The starting design is a 125-residue nanobody that sits against a largely helical surface of holo-[acyl-carrier-protein] synthase from Eubacteriales.

Target: MYPGVDVIEIERVEQAFKRQPKLVERLFTERECKALKGKAVQSYAARFAGKEAILKTLGSELPGLSWHDIEILTNPSGEPIVYLSSRAMAKVSVRGGSQVRVSLSHNRTQAMAFAILT

Starting design: EVQLVESGGGVVQPGGSLRLSCAASGFSVSDNDMYWYRQAAGIERELIASIFPLGITAYVDSVKGRFTISRDNSENTMYLQMNSLRAEDTGLYYCAKLKKPTTSLWVDASEIDYWGQGTLVTVSS

This is the structural model for those sequences.
Amino acid sequence: MYPGVDVIEIERVEQAFKRQPKLVERLFTERECKALKGKAVQSYAARFAGKEAILKTLGSELPGLSWHDIEILTNPSGEPIVYLSSRAMAKVSVRGGSQVRVSLSHNRTQAMAFAILT
Amino acid sequence: EVQLVESGGGVVQPGGSLRLSCAASGFSVSDNDMYWYRQAAGIERELIASIFPLGITAYVDSVKGRFTISRDNSENTMYLQMNSLRAEDTGLYYCAKLKKPTTSLWVDASEIDYWGQGTLVTVSS
């Protein structure tokens, strides 16, 4: 199994989205954007940290991947669920795994994510 | 007008280190995807490292753990710290930028809109 962890400053995420409004839809899928609509910037930052943590579990080679190949949505209980495209899932299989799970957290200034490929 | 100027190349022994710089003008390095490519003799340019908005970085396996891409927003400059250099790292190093943003984490050299002039790195004993 392969871990990935990421921490990001919430203010940096907020300023980046203000400077580049289209960055949100560039990083997040349509389903993710719909789920995040109306939520505080902390939620966006945590999801983004989650995508980074997940990328770290997939290894360093990036050919063929995009930000939209990795989705983090929530189930009805509020638990984060990772959905991977077939392209991203192929990288999981190459590393001997079958799924990726993620845990998200934040305080007032930072968002954090831990991911594990199993 | 977008301009990219690489510097910092030179001759170094195997195992040595170099730091390359890419001074940018006409745009903010912090708001844009930026890339390092390298070109060995007789080979097409290959992507080796990327830096994205919010500071995300990505590397090809051949340089991971040895090279670090970074940026300094106050100097509007991107860097490539190259450690543990090997003979196969010899080549011309380019910084690069797309005109339009992409959702892709990997960009083929044929898709690049802006290149610097390149800086030569030679690793020889």
């Amino acid at each position: 199994m392969y871990p990935g962890v990421d921490v990001i400053e919430i203010e940096r995420v907020e300023q980046a989205f203000k400077r580049q409004p289209k960055l949100v839809e560039r990083l997040f899928t349509e389903r993710e954007c719909k789920a995040l609509k109306g939520k505080a910037v902390q939620s966006y930052a945590a999801r983004f940290a989650g995508k980074e943590a997940i990328l770290k579990t997939l290894g360093s080679e990036l050919p063929g991947l995009s930000w939209h190949d990795i989705e983090i949505l929530t189930n009805p209980s509020g638990e984060p669920i990772v959905y991977l495209s077939s392209r991203a899932m192929a990288k999981v299989s190459v590393r001997g795994g079958s799924q990726v799970r993620v845990s998200l957290s934040h305080n007032r200034t930072q968002a954090m994510a831990f991911a594990i490929l199993t | 007008e977008v301009q990219l100027v690489e510097s910092g190349g030179g001759v170094v022994q195997p195992g040595g280190s170099l730091r390359l710089s890419c001074a940018a003008s006409g745009f903010s390095v912090s708001d844009n995807d930026m890339y390092w490519y390298r070109q060995a003799a007789g080979i097409e340019r290959e992507l080796i490292a990327s830096i994205f908005p919010l500071g995300i970085t990505a590397y090809v396996d051949s340089v991971k753990g040895r090279f670090t891409i970074s940026r300094d927003n106050s100097e509007n400059t991107m860097y490539l710290q190259m450690n543990s250099l090997r003979a196969e790292d010899t080549g011309l190093y380019y910084c690069a930028k797309l005109k339009k943003p992409t959702t892709s984490l990997w960009v083929d050299a044929s898709e690049i809109d802006y290149w610097g002039q390149g800086t030569l790195v030679t690793v020889s004993s």

Every structure and binding outcome here is computed rather than measured. Numbering is sequential along each chain, not by an antibody scheme.

In the binder's CDR1, D31 and D33 form salt bridges with target R19 and R26, respectively. CDR2 sets L54 against target V13, A16 and F48, and I56 against target F48, E52 and W67. CDR3 pairs backbone to backbone through T103 with target W67, and through L105 with target L65. This design is our first running best.

## Step 1: T103N

Is the T103N variant worse at binding than the running best?

Prediction: No, it is about equivalent, and is not carried forward. Asparagine loses threonine's packing against target R26 but keeps the backbone hydrogen bond to target W67, suggesting that this packing is dispensable.

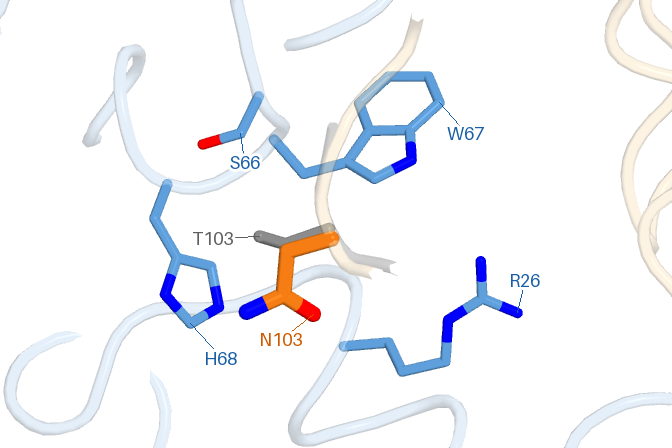
T103N, with the old side chain gray, the new one orange, and target R26, S66, W67 and H68 blue. Throughout, dashed lines are the polar contacts of just the one model drawn; the description keeps to bonds found in a majority of the models.

## Step 2: T102Y and W106I

How would you characterise the outcome of T102Y with W106I?

Prediction: Impaired binding. In CDR3, T102 makes a backbone hydrogen bond to target R26, while W106 rests against target L62 and P63. The variant cannot be placed reliably, and this step cannot apportion blame between the replacements.

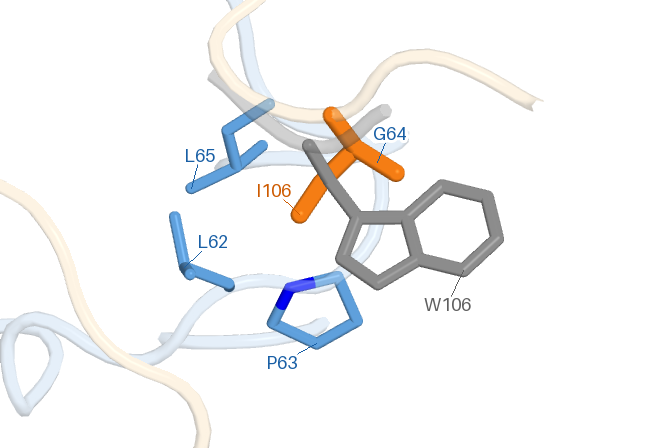
W106I beside target L62, P63, G64 and L65.

## Step 3: T103G

Would dropping T103G from the panel mean missing a better binder?

Prediction: No, drop it; binding declines. Threonine touches target R26 and pairs with target W67, whereas the variant has no dependable pose. Glycine's flexibility may unsettle that backbone pairing.

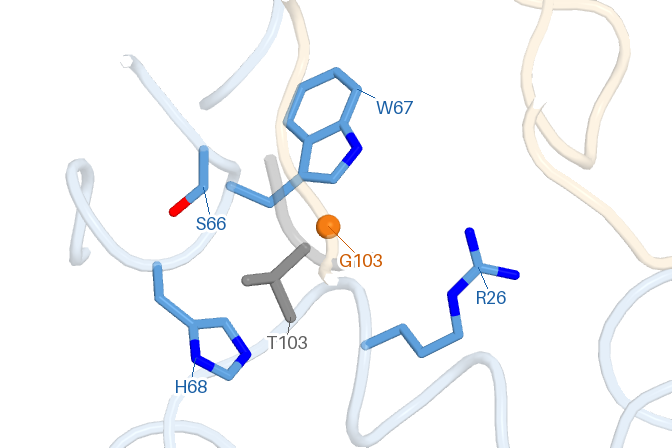
T103G beside target R26, S66, W67 and H68.

## Step 4: I56S

Does the I56S variant bind more tightly or more loosely than the running best?

Prediction: More loosely. Isoleucine lies against target F48, E52 and W67. Serine's contacts are uncertain, but a polar hydroxyl probably suits this largely aromatic patch poorly.

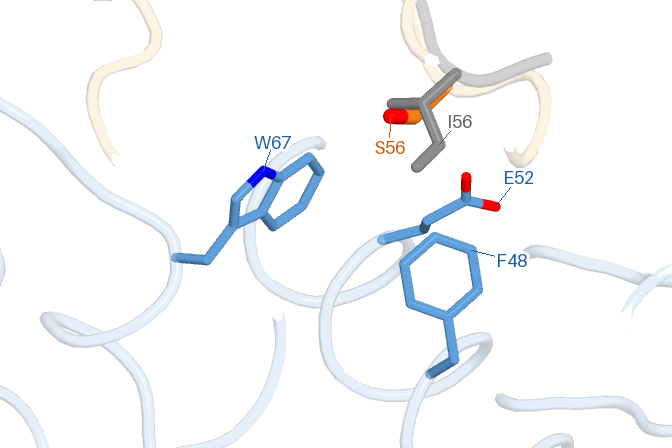
I56S laid onto the earlier design's pose, with target F48, E52 and W67.

## Step 5: T102W

What verdict would you give T102W?

Prediction: Unfavourable; binding goes down. With no trustworthy pose, we cannot tell whether the backbone hydrogen bond to target R26 survives. The large indole may be hard to accommodate here.

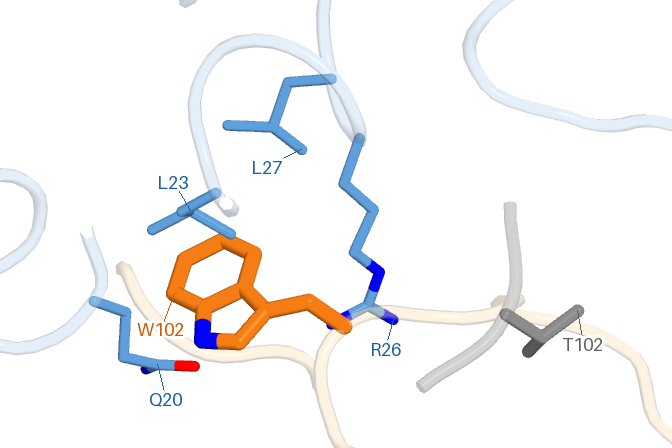
T102W laid onto the earlier design's pose, with target Q20, L23, R26 and L27.

## Step 6: A58K

Claim: A58K makes a better binder than the running best. Agree or disagree?

Prediction: Agree, it binds better. This CDR2 position trades alanine's contact with target L62 for a salt bridge to target E52. Lysine's reach and positive charge likely explain the gain, and A58K is carried forward.

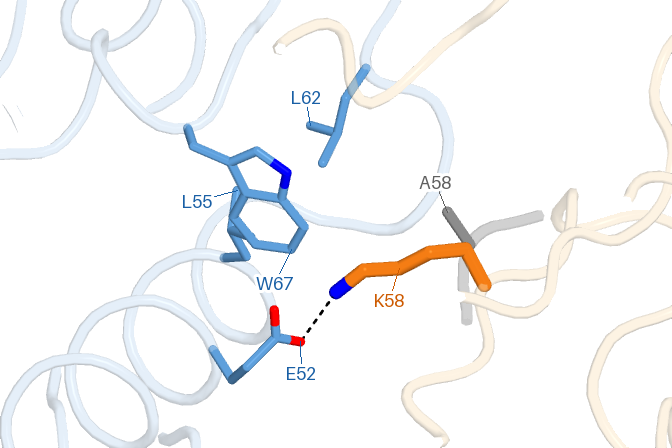
A58K beside target E52, L55, L62 and W67.

## Step 7: T103W

Is the T103W variant worse at binding than the running best?

Prediction: Yes, it is worse. Tryptophan keeps the packing against target R26 and the backbone bond to target W67, and also reaches target H68. These contacts do not explain the decline; touching more of the target need not help.

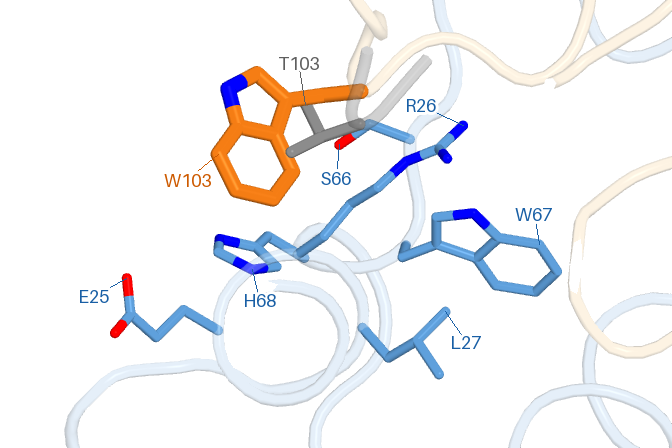
T103W beside target R26, W67 and H68.

## Step 8: P53N

How would you characterise the outcome of P53N?

Prediction: Impaired binding. In the running best this CDR2 proline only grazes target R26, while asparagine hydrogen-bonds to target Q20 and meets target L23. Proline's value may lie in its ring, which restrains the loop's shape.

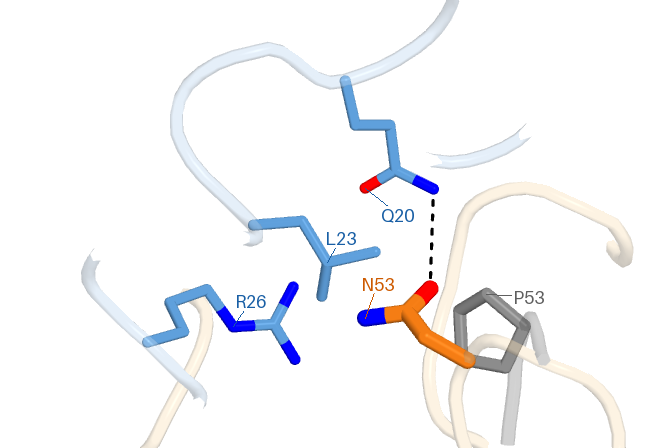
P53N beside target Q20, L23 and R26.

## Step 9: L54Q

Would dropping L54Q mean missing a better binder?

Prediction: No, binding declines sharply. Leucine nestles among target I8, V13, A16 and F48, and the variant finds no convincing pose. Burying a polar amide among these hydrophobic side chains is probably costly.

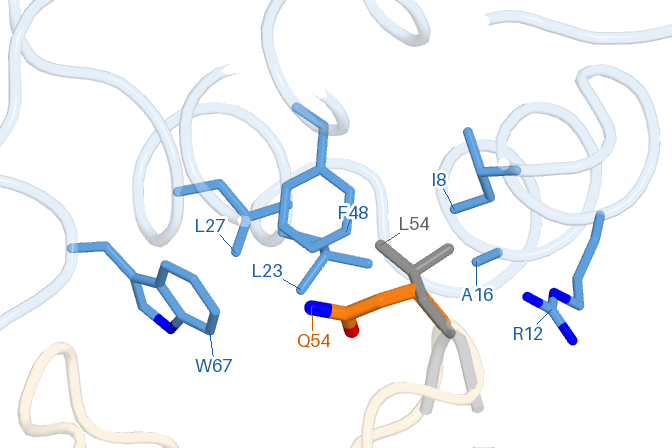
L54Q beside target I8, A16 and F48.

## Step 10: I56S

With binder K58 now present, does I56S make binding tighter or looser?

Prediction: Far looser. Isoleucine here contacts target F48 and E52, and the serine variant again cannot be positioned with confidence. The added salt bridge apparently does not make serine acceptable.

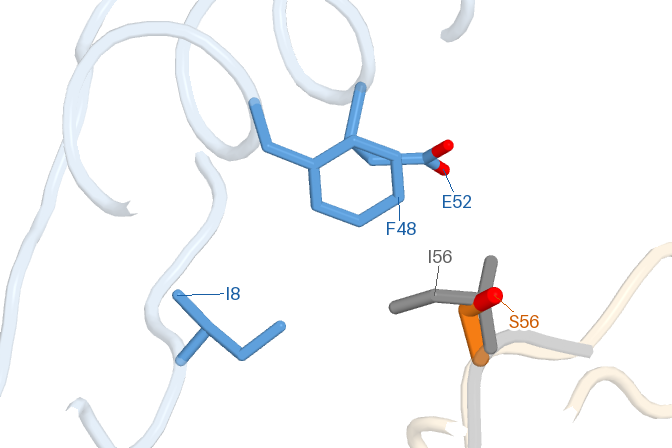
I56S laid onto the earlier design's pose, with target I8, F48 and E52.

## Step 11: T102Y

What verdict would you give T102Y alone?

Prediction: Unfavourable; binding goes down. Tyrosine retains threonine's backbone hydrogen bond to target R26, so the contacts offer no explanation. Together with T102W, the result suggests that large aromatics fit this position poorly.

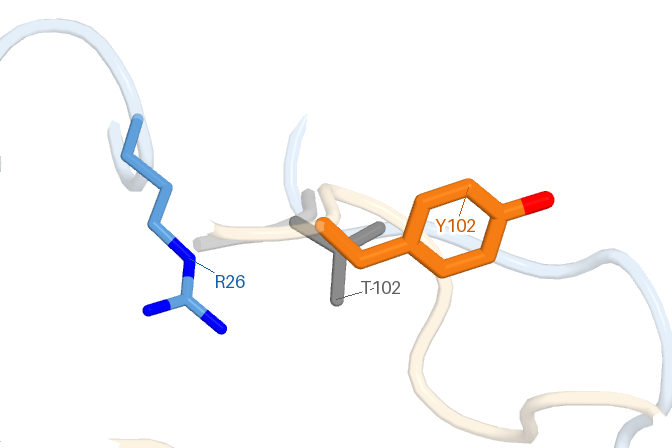
T102Y beside target R26.

## Step 12: F52D

Claim: F52D improves on the running best. Agree or disagree?

Prediction: Disagree; it binds far worse. This CDR2 phenylalanine merely brushes target R26, yet the variant has no reliable placement. Aspartate may bury a charge or remove hydrophobic support for the loop.

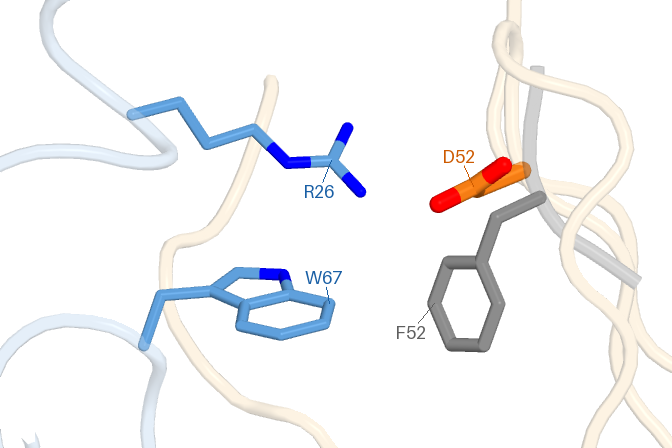
F52D beside target R26 and W67.

## Step 13: W106G

Is the W106G variant worse at binding than the running best?

Prediction: No, it is better. Tryptophan lies against target E61, L62 and P63, whereas glycine only skims target L62 and L65. Elsewhere, binder L47 and K58 gain packing against target L62, and binder L54 against target L23, though binder L105 loses target S66. Removing bulk may let the surfaces settle together. W106G is carried forward.

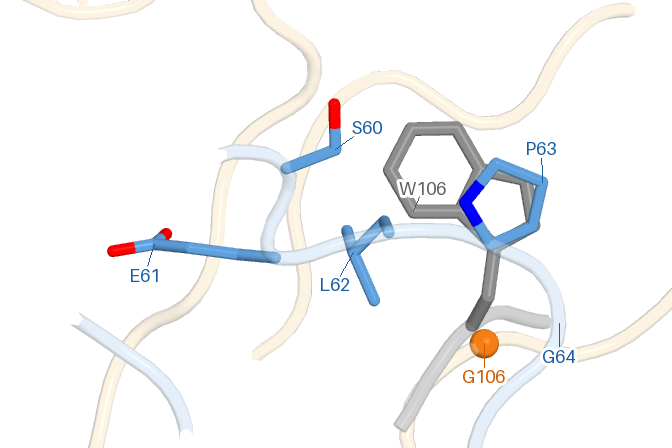
W106G beside target E61, L62 and P63.

## Step 14: S30R and F52L

How would you characterise the outcome of S30R with F52L?

Prediction: Improved binding. In CDR1, serine's hydrogen bond to target R19 gives way to arginine packing against it, despite their like charges. Binder L52 rests against target W67, where phenylalanine only grazed target R26.

Nearby, binder D31 swaps its backbone bond to target Q20 for packing, binder P53 gains target L23 and R26, and binder L54 loses target L23. Better hydrophobic fit may contribute, but neither replacement can be credited alone. Both are carried forward.

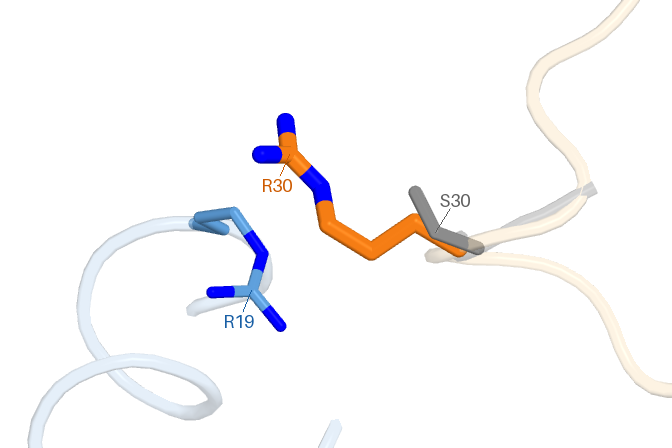
S30R beside target R19.

## Step 15: G55D

Would dropping G55D mean missing a better binder?

Prediction: No, it binds about the same. Neither residue makes a lasting target contact from this CDR2 position, which probably explains the tolerance. Glycine stays.

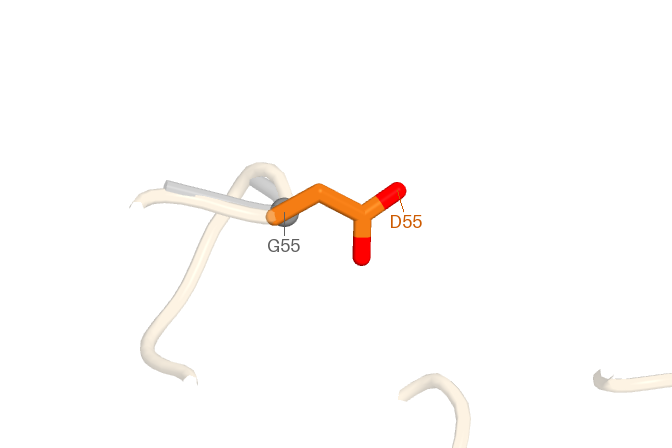
G55D, with no target residue close enough to draw.

## Step 16: P53W

Does the P53W variant bind more tightly or more loosely than the running best?

Prediction: More loosely. Proline now contacts target L23, R26 and L27; tryptophan spreads over target A16, F17, L23, L27 and F48. As with asparagine, new contacts may not repay the loss of proline's rigidity.

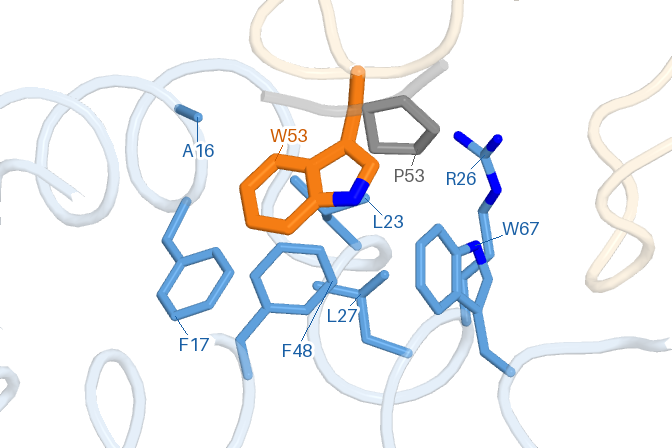
P53W beside target A16, F17, L23, L27 and F48.

## Step 17: I56A

What verdict would you give I56A?

Prediction: Favourable; binding goes up. Isoleucine's contacts with target F48 and E52 give way to alanine's with target W67. Since the similarly small serine fares poorly, polarity may matter more than size, although the surrounding designs differ. I56A is carried forward.

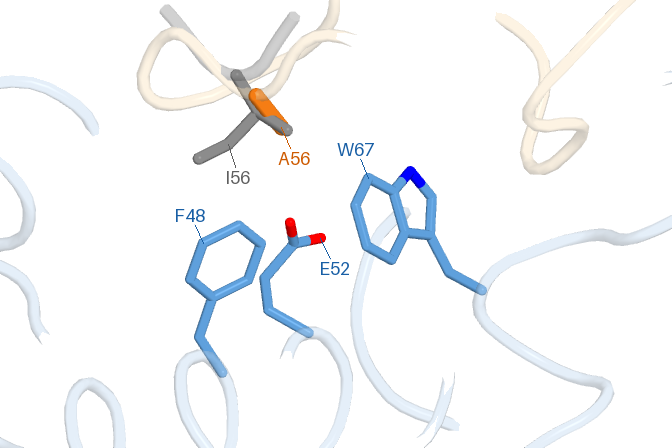
I56A beside target F48, E52 and W67.

## The final design and its target

The best design of the series combines S30R, F52L, I56A, A58K and W106G. It is predicted to bind far better than the start, with a confidently modelled interface.

Final design: EVQLVESGGGVVQPGGSLRLSCAASGFSVRDNDMYWYRQAAGIERELIASILPLGATKYVDSVKGRFTISRDNSENTMYLQMNSLRAEDTGLYYCAKLKKPTTSLGVDASEIDYWGQGTLVTVSS

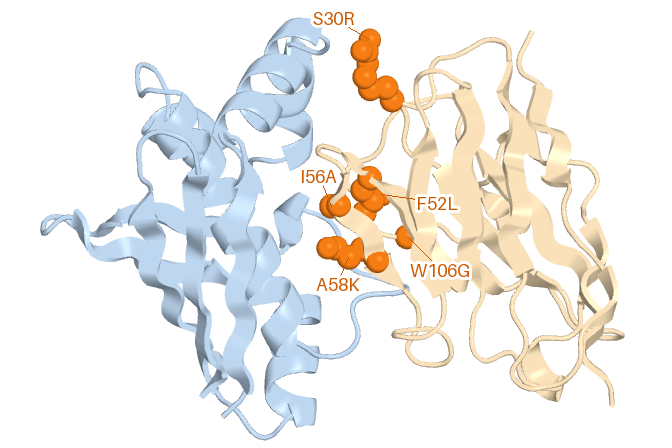
The whole final complex, with the target pale blue, the binder pale orange and side chains that differ from the start as orange spheres.

The predictions favour a hydrophobic CDR2: L54 against target I8, V13 and F48, a rigid P53 against target L23 and L27, and L52 and a small A56 against target W67. Around it they favour complementary charges, with binder D31, D33 and K58 meeting target R19, R26 and E52, respectively.

In CDR3, they favour keeping the backbone bonds from T102, T103 and L105 to target R26, W67 and L65, with L105's side chain also against target L55. Glycine is preferred to tryptophan at binder position 106, and framework L47 and V60 rest against target L62.

On the binder, they argue against aspartate at 52, polar replacements at 54 and 56, losing proline at 53, large aromatics at 102 and 103, and glycine at 103.